# Substitutions in an antibody Fv against a bacterial acetyltransferase domain

Our target is a bacterial maltose/galactoside acetyltransferase domain-containing protein.

Here is its sequence: MELERVNMRDESYQASVQEIHRCGKLCFHINQTEPHSEEGRKLTDELFESPLPEGSVIFPPMQIDLGKNIKIGKNVIINHNLTCMSRGSIEIEDDVMIGPEVALLTANHDFADHWVLLCGKIHIKRNAWIGARAVILPGVTVGENAVVAAGAVVTKDVQANTVVGGNPARVIRRLEV

And here is our starting Fv, numbered sequentially along each chain: VH: QVQLQESGPGLVKPSETLSLTCTVSGFSITGYFWHWVRQAPGKGLEWLGVIYFRGITAYNTPFTSRLTISVDTSKNQFSLKLSSVTAADTAVYYCARDRLEYIDHWGQGTLVTVSS VL: EIVLTQSPDFQSVTPKEKVTITCRASQSVEYALHWYQQKPDQSPKLLIKHATTLDSGIPSRFSGSGSGTDFTLTINSLEAEDAATYYCQQSWYTKSTFGQGTKLEIK

Predicted structure:
């Protein structure tokens, strides 16, 4: 398991603090703007510092701490109340569907020193489906076509073409491809 | 409450196509696994196939060449077509909902008789 | 294909008896094995999910055990209303299968 240690006391963390403030302000405004309006779309593009790719949509409200660290593919549908802690970065490939109230958490605090973050990339591969209220932990890859059942807490990589569920999530079903 | 209702012709001639529709009420059809299961008179349950996420299907191996399962989200329905039927296809046909783990709701079933 | 073999095919039972029905899978299905009850002229009804967990509203006289390849449904004190056909079903793979069924009748 390869998690990056990030000491929040370091001067190098100040860039993350600035990004967190920028994104907090943008999320406040997005969440007070009519859904699917031109204004809301502009603010969302500014949050990610790029336009959403063709066919992709994210429904407010949302709470995203580091919008620069998130890459979103084409035809991605993200439902309401997404929470991202993205210091470890997040990549969401094409055709992914994310249910409401999902948490993508790329950072955890070290137990011995709470000022140290343990960060790992979350990678959600093509055509995966993340169920409502699922929690994805640092460093997890969700494989192609995988399904994360509602309410699951995903602590390990999810194999392609499987359904996982529970806390901690375990394989429930194998899908045919 | 969730309700599933099978509909279609109760009598089908040999060699023709059996066609059934399951109408889903009380909730949206999207986001679930949708099964067809049949039961010949006096016999056990036989799994036919499933349709789920983005229209992906899987069929019981003996039926792969004859069976088509489809979904119409605008009508909140999913359907079964079984081609080239014989008397052996006479059965009660059930539609069923699966939340990802197990079947939690069954339709009432509809008898289809294959006879000249 | 995963074959589920139930035993017995048929059993004539006396009220208040303990009844045991088995289901054996041709290969491991882990815990993805479920039990259904079907009364005459009715749709199947979920009894037990994930091998051991009773569905909501199912009487506590029903219990399930096992994992992997060997599973058991137990009725601890049979009641007349329990006369039915019982099926196991695996959902480990998308191509699901049912056992052949076990019919219980009251003596």
């Amino acid at each position: 398991m390869e998690l990056e240690r990030v000491n929040m006391r370091d001067e190098s963390y100040q860039a993350s603090v600035q990004e967190i403030h920028r994104c907090g302000k943008l999320c406040f405004h997005i969440n007070q703007t009519e859904p699917h309006s031109e204004e809301g779309r502009k603010l969302t593009d500014e949050l990610f510092e790029s336009p959403l790719p063709e066919g992709s949509v994210i429904f407010p409200p949302m709470q995203i701490d580091l919008g620069k660290n998130i890459k979103i593919g084409k035809n991605v549908i993200i439902n309401h109340n997404l929470t991202c802690m993205s210091r470890g970065s997040i990549e969401i490939e094409d055709d992914v569907m994310i249910g409401p109230e999902v948490a993508l958490l790329t950072a955890n605090h070290d137990f011995a020193d709470h000022w140290v973050l343990l960060c790992g990339k979350i990678h959600i591969k093509r055509n995966a489906w993340i169920g409502a209220r699922a929690v994805i932990l640092p460093g997890v890859t969700v494989g192609e076509n995988a399904v994360v059942a509602a309410g699951a807490v995903v602590t390990k990589d999810v194999q392609a073409n499987t359904v996982v569920g529970g806390n901690p999530a375990r394989v429930i079903r194998r899908l045919e491809v | 409450q969730v309700q599933l209702q099978e509909s279609g012709p109760g009598l089908v001639k040999p060699s023709e196509t059996l066609s059934l529709t399951c109408t889903v009420s009380g909730f949206s059809i999207t986001g679930y696994f949708w099964h067809w299961v049949r039961q010949a008179p006096g016999k056990g349950l036989e799994w036919l196939g499933v349709i789920y996420f983005r229209g992906i299907t899987a069929y019981n191996t003996p039926f792969t060449s004859r069976l088509t399962i489809s979904v119409d989200t605008s009508k909140n329905q999913f359907s079964l077509k079984l081609s080239s039927v014989t008397a052996a296809d006479t059965a009660v046909y059930y539609c069923a909902r699966d939340r990802l783990e197990y079947i939690d709701h069954w339709g009432q079933g509809t008898l289809v008789t294959v006879s000249s | 294909e995963i074959v589920l073999t139930q035993s017995p095919d048929f059993q004539s039972v006396t009220p208040k008896e303990k009844v045991t029905i088995t289901c054996r899978a041709s290969q491991s299905v882990e815990y993805a094995l479920h039990w259904y009850q079907q009364k005459p002229d009715q749709s199947p009804k979920l009894l037990i999910k994930h091998a051991t967990t009773l569905d909501s509203g199912i009487p506590s006289r029903f219990s399930g055990s096992g994992s992997g390849t060997d599973f058991t449904l137990t009725i601890n004190s049979l009641e007349a209303e329990d006369a039915a056909t019982y099926y196991c079903q695996q959902s480990w793979y998308t191509k699901s299968t049912f056992g052949q069924g076990t019919k219980l009748e009251i003596k």

Every structure and outcome we discuss is a model's prediction, untested by experiment.

## Round 1: light p.Ala32Val and p.Trp92Met

After light p.Ala32Val and p.Trp92Met, the modelled interface is plausibly as stable as before. Valine rests against target Ile172, which alanine only grazes, while methionine gives up tryptophan's contact there. Elsewhere, light Glu30 and Tyr31 gain contacts and heavy Arg54 loses some, so the changes may cancel. The starting design remains our parent, the best so far.

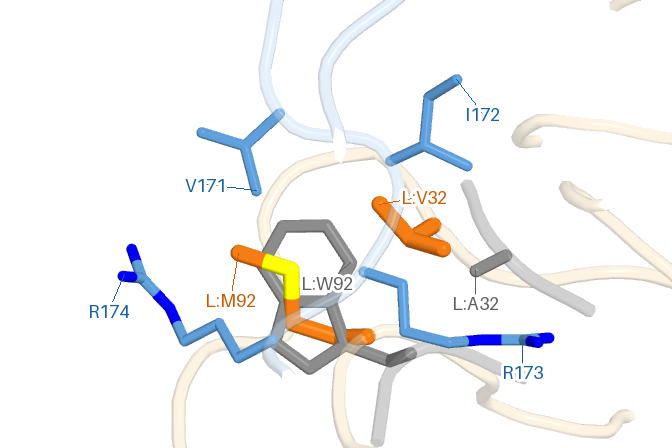
Light p.Ala32Val and p.Trp92Met beside target Val171 to Arg174, with old side chains gray, new ones orange and target residues blue. Throughout, dashed lines are the polar contacts of just the one model drawn; the text counts only contacts that most of the models share.

## Round 2: heavy p.Arg54Tyr

Predicted affinity following heavy p.Arg54Tyr turns out far lower. In CDR-H2, arginine hydrogen-bonds to the backbone of target Asp95 and lies against Met97. A rigid, neutral ring may be a poor replacement beside that acidic residue, though the variant cannot be placed reliably. We keep the parent.

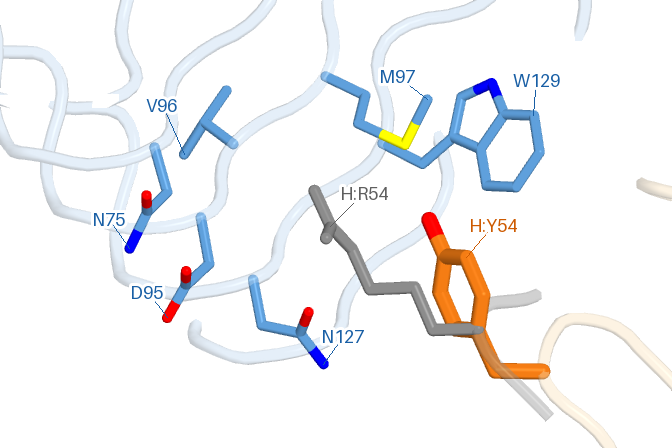
Heavy p.Arg54Tyr near target Asp95, Met97 and Trp129.

## Round 3: heavy p.Tyr52Leu

Heavy p.Tyr52Leu on the binder: predicted binding flat versus the parent. Tyrosine leans on target Leu175, whereas leucine hardly reaches it. That particular contact seems dispensable, but with nothing gained, tyrosine stays.

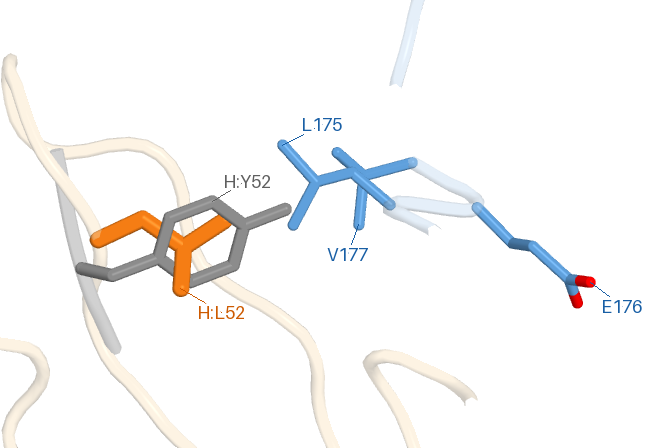
Heavy p.Tyr52Leu beside target Leu175, Glu176 and Val177.

## Round 4: light p.Ser91Phe

Here's the takeaway for light p.Ser91Phe: predicted binding deteriorates sharply. This CDR-L3 serine hydrogen-bonds through its backbone to target Arg173. Phenylalanine has the same backbone, so the likely trouble is bulk, although we have no trustworthy bound structure to check. Serine stays.

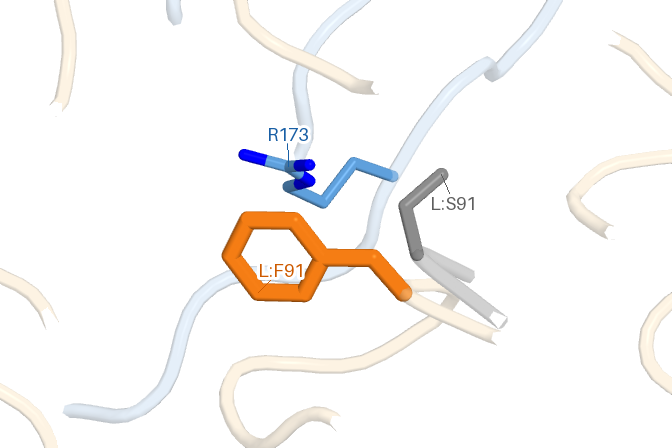
Light p.Ser91Phe laid onto the parent's pose, beside target Arg173.

## Round 5: heavy p.Arg54Gln and light p.Thr94Trp

Following heavy p.Arg54Gln and light p.Thr94Trp, this binder is expected to bind more weakly. Both replace side chains that hydrogen-bond to the target backbone, arginine at Asp95 and threonine at Arg174 and Glu176. The variant's placement is uncertain, and we discard it without knowing which substitution is responsible.

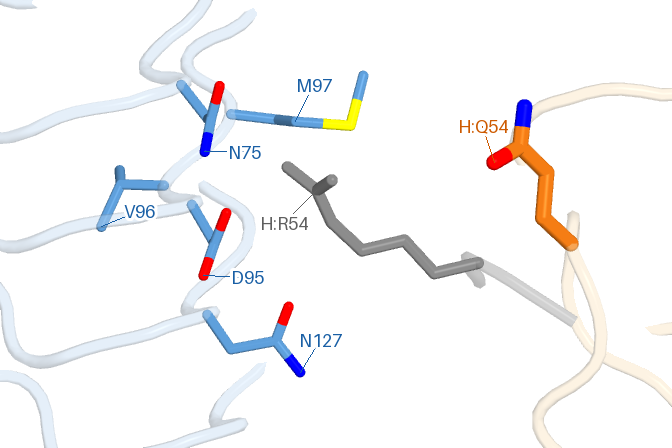
Heavy p.Arg54Gln laid onto the parent's pose, near target Asp95 and Met97.

## Round 6: light p.Thr94Val

After light p.Thr94Val, the modelled interface is plausibly more stable. Valine gives up the hydroxyl's hydrogen bonds, keeps the backbone-to-backbone bond with target Arg174, and settles against Leu175 and Glu176. The two side chains are similar in shape, so nonpolar packing apparently suits this spot better. This becomes the parent.

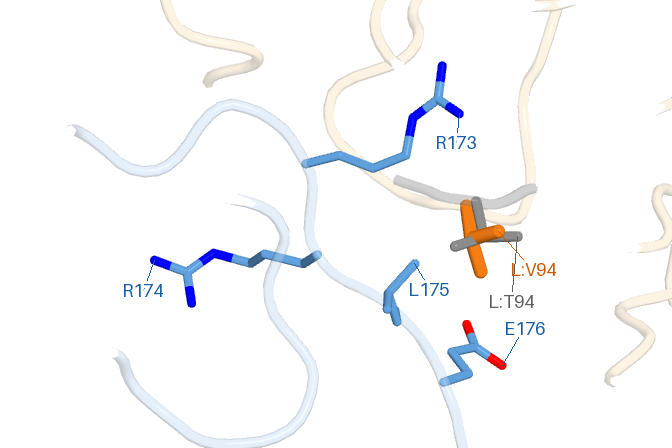
Light p.Thr94Val alongside target Arg173 to Glu176.

## Round 7: light p.Ser91Phe

On the new parent, computed affinity following light p.Ser91Phe turns out far lower. Serine's backbone still bonds to target Arg173, and phenylalanine again yields no dependable complex. Light Val94 evidently does not relieve the suspected crowding, so we keep serine.

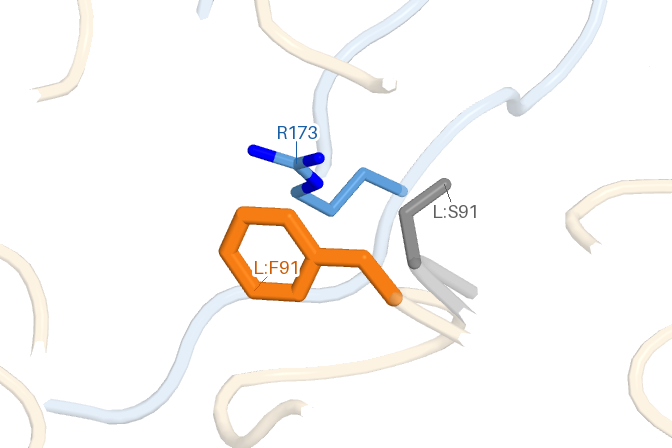
Light p.Ser91Phe superimposed on the current parent's pose, with target Arg173.

## Round 8: heavy p.Asp98Leu

Heavy p.Asp98Leu on the binder: predicted binding far down versus the parent. This CDR-H3 aspartate forms a salt bridge with target Arg173. Leucine has no charge to offer, which probably explains the loss, though its own contacts cannot be assigned with confidence. Aspartate stays.

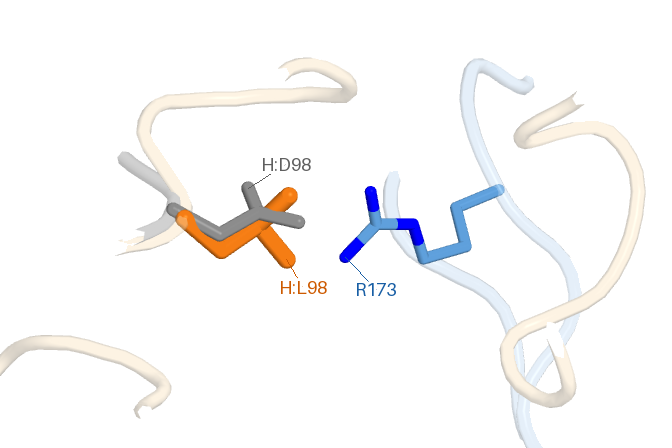
Heavy p.Asp98Leu laid onto the parent's pose, beside target Arg173.

## Round 9: heavy p.Phe33Asp and p.Tyr52Phe

Here's the takeaway for heavy p.Phe33Asp with p.Tyr52Phe: predicted binding holds steady. Yet the antibody sits differently. Both original rings touch target Leu175; now the aspartate forms a salt bridge with target Lys25, and the new phenylalanine meets target His21. A tie in another pose tells us little about the original site, and the parent stands.

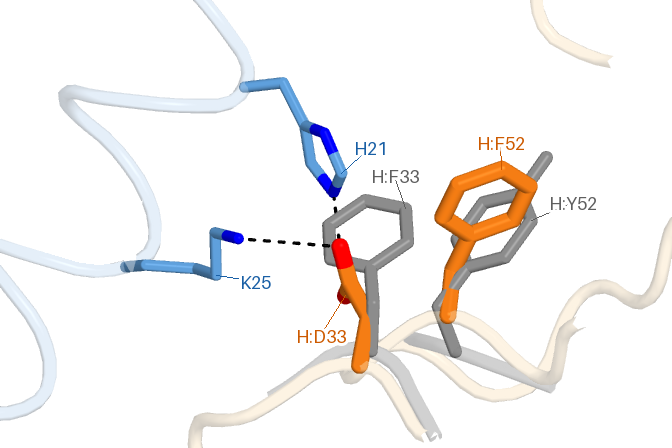
Heavy p.Phe33Asp and p.Tyr52Phe near target His21 and Lys25, with the parent laid onto the new pose.

## Round 10: heavy p.Gly31Met

Following heavy p.Gly31Met, this binder is predicted to bind about as strongly as before. Methionine reaches from CDR-H1 onto target Trp129, which glycine merely brushes. The contacts don't explain why the added packing brings no benefit, and we retain glycine.

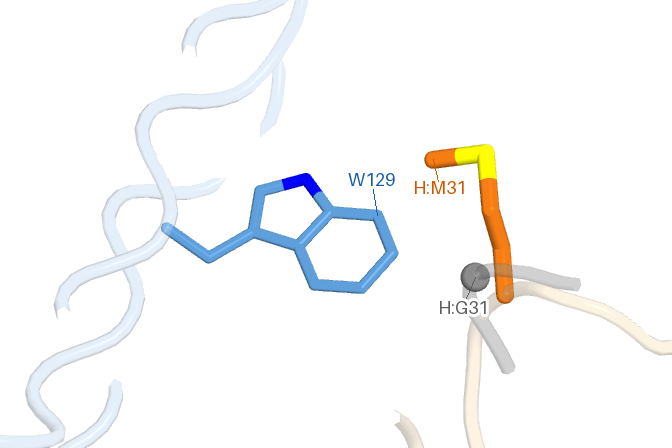
Heavy p.Gly31Met next to target Trp129.

## Round 11: heavy p.Leu100Asp

After heavy p.Leu100Asp, the modelled interface is plausibly less stable. Leucine's contact with target Ala149 gives way to a salt bridge with Arg170 and a backbone hydrogen bond to Arg173. The pose shifts, and despite further new contacts, heavy Phe33 and Tyr52 leave target Leu175, while heavy Arg54 loses its bond to target Asp95. Those losses may outweigh the charge pairing. Leucine stays.

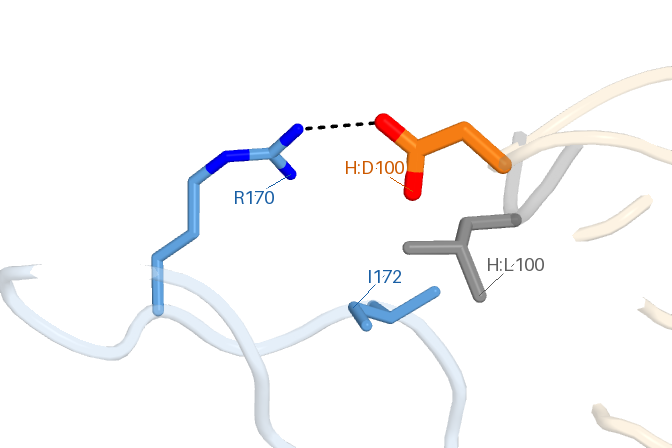
Heavy p.Leu100Asp near target Arg170 and Ile172, with the parent laid onto the new pose.

## Round 12: heavy p.Ile56Arg

Predicted affinity following heavy p.Ile56Arg turns out higher. This CDR-H2 isoleucine only skims target Asn127, whereas arginine hydrogen-bonds to the backbones of both Asn127 and Asn145. A long hydrogen-bond donor seems well suited to these loops. Heavy Leu100 also picks up target Ile172, and we carry this design forward.

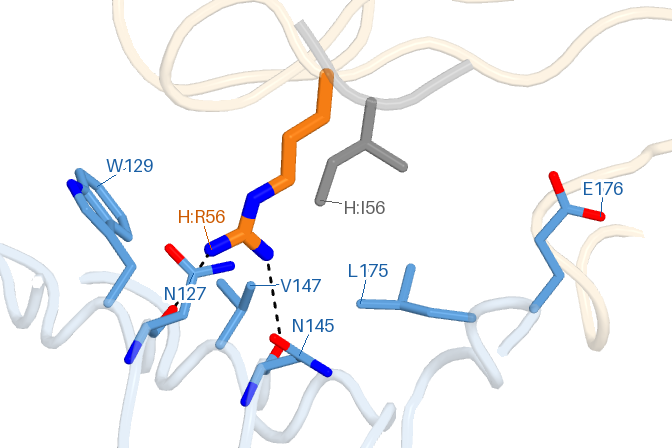
Heavy p.Ile56Arg among target Asn127, Trp129, Asn145 and Val147.

## Round 13: heavy p.Leu100His

Heavy p.Leu100His on the binder: computed binding flat versus the parent. Histidine keeps the contact with target Ala149 but lets go of Ile172, and some packing elsewhere slips too. The position appears to tolerate histidine better than negatively charged aspartate. The parent is unchanged.

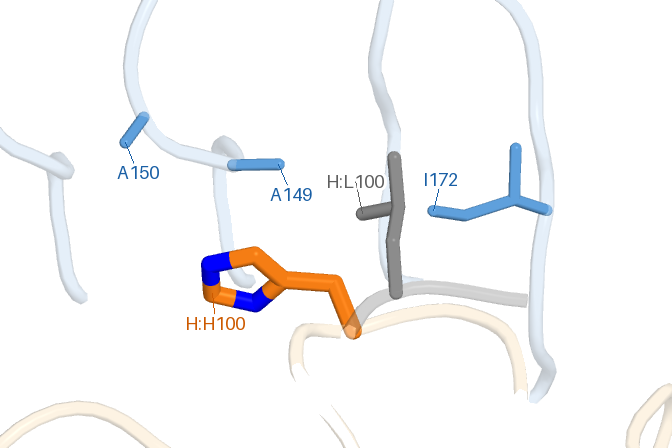
Heavy p.Leu100His beside target Ala149, Ala150 and Ile172.

## Round 14: heavy p.Arg56Asn and light p.Val94Ala

Here's the takeaway for heavy p.Arg56Asn with light p.Val94Ala: predicted binding deteriorates. Asparagine loses arginine's bonds to target Asn127 and Asn145 and finds no lasting partner. Alanine keeps the backbone bond to target Arg174 and still touches Leu175, but trades Arg173 for Glu176. Shortening either side chain could be costly, and we adopt neither.

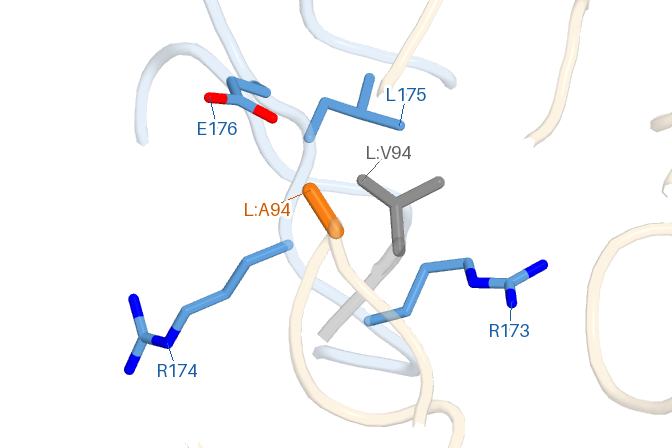
Light p.Val94Ala alongside target Arg173 to Glu176.

## Round 15: heavy p.Phe53Met and light p.Tyr31Asp

Following heavy p.Phe53Met and light p.Tyr31Asp, this binder is expected to bind more strongly. Methionine covers target Trp129 and Val147, as phenylalanine does. In CDR-L1, aspartate replaces a tyrosine with no consistent contact and forms a salt bridge with target Arg170. That bridge is a tempting explanation, but neither substitution is tested alone. Both enter the parent.

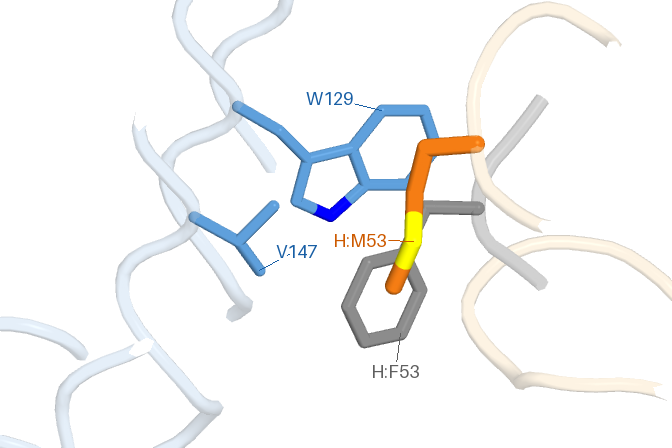
Heavy p.Phe53Met against target Trp129 and Val147.

## Round 16: heavy p.Glu101Thr and light p.Ser91Arg

After heavy p.Glu101Thr and light p.Ser91Arg, the modelled interface is plausibly much less stable. In the parent, the glutamate touches target Ile172 and the serine bonds to Arg173; the variant has no reliable placement. A bulky positive residue could crowd and repel that target arginine, though losing glutamate may matter too. We drop both substitutions.

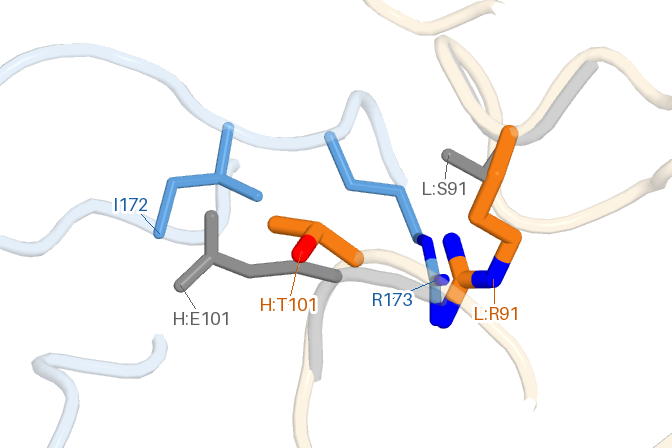
Heavy p.Glu101Thr and light p.Ser91Arg laid onto the parent's pose, near target Ile172 and Arg173.

## Round 17: light p.Tyr93Trp

Predicted affinity following light p.Tyr93Trp turns out essentially unchanged. Either aromatic side chain lies against target Arg174, so the larger one seems to add little. We keep tyrosine.

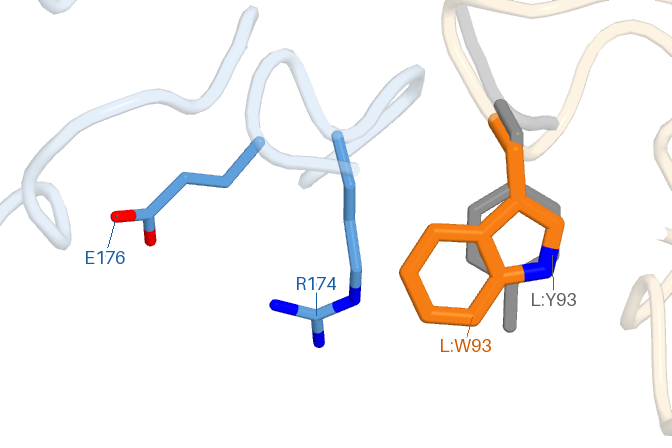
Light p.Tyr93Trp beside target Arg174 and Glu176.

## Together: light p.Tyr31Asp and p.Thr94Val, heavy p.Phe53Met and p.Ile56Arg

Our best design overall comes from round 15 and carries these four substitutions. Its predicted binding is far better than that of the starting Fv, with moderate confidence in the interface.

Here is its sequence: VH: QVQLQESGPGLVKPSETLSLTCTVSGFSITGYFWHWVRQAPGKGLEWLGVIYMRGRTAYNTPFTSRLTISVDTSKNQFSLKLSSVTAADTAVYYCARDRLEYIDHWGQGTLVTVSS VL: EIVLTQSPDFQSVTPKEKVTITCRASQSVEDALHWYQQKPDQSPKLLIKHATTLDSGIPSRFSGSGSGTDFTLTINSLEAEDAATYYCQQSWYVKSTFGQGTKLEIK

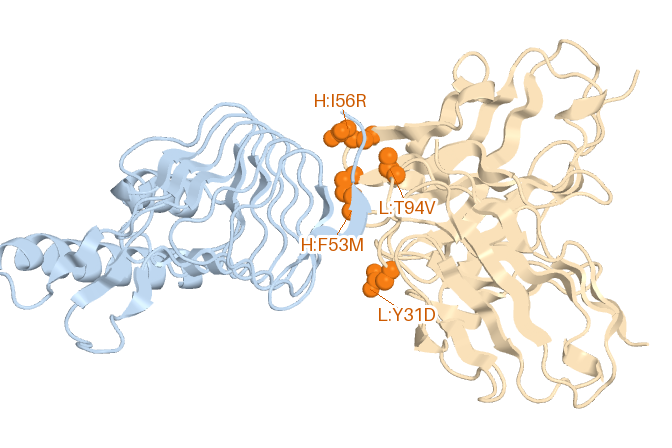
The whole final complex, with the target pale blue, the binder pale orange and the substituted side chains as orange spheres.

So what does this target want? The predictions favor a grip along its Arg170 to Arg174 strand and the adjoining Leu175. Acidic side chains meet the arginines: heavy Asp98 pairs with target Arg173 and, with less certain benefit, light Asp31 with target Arg170. Light Ser91, Trp92 and Val94 supply backbone hydrogen bonds. Among the residues tried, light 91 does best small, light 94 does best as compact, nonpolar valine, and light 93 accepts either aromatic.

Toward the target's loops, the predictions favor long hydrogen-bond donors: heavy Arg54 by target Asp95, and heavy Arg56 by target Asn145, although the final model shows only packing for the latter. Heavy 53 offers a hydrophobic side chain to target Trp129 and Val147, while heavy 52 and 100 allow some variation.

The predictions argue against bulk at light 91, a negative charge at heavy 100, and giving up heavy Asp98 or Arg54. An added contact, even a salt bridge, has to be weighed against what it displaces.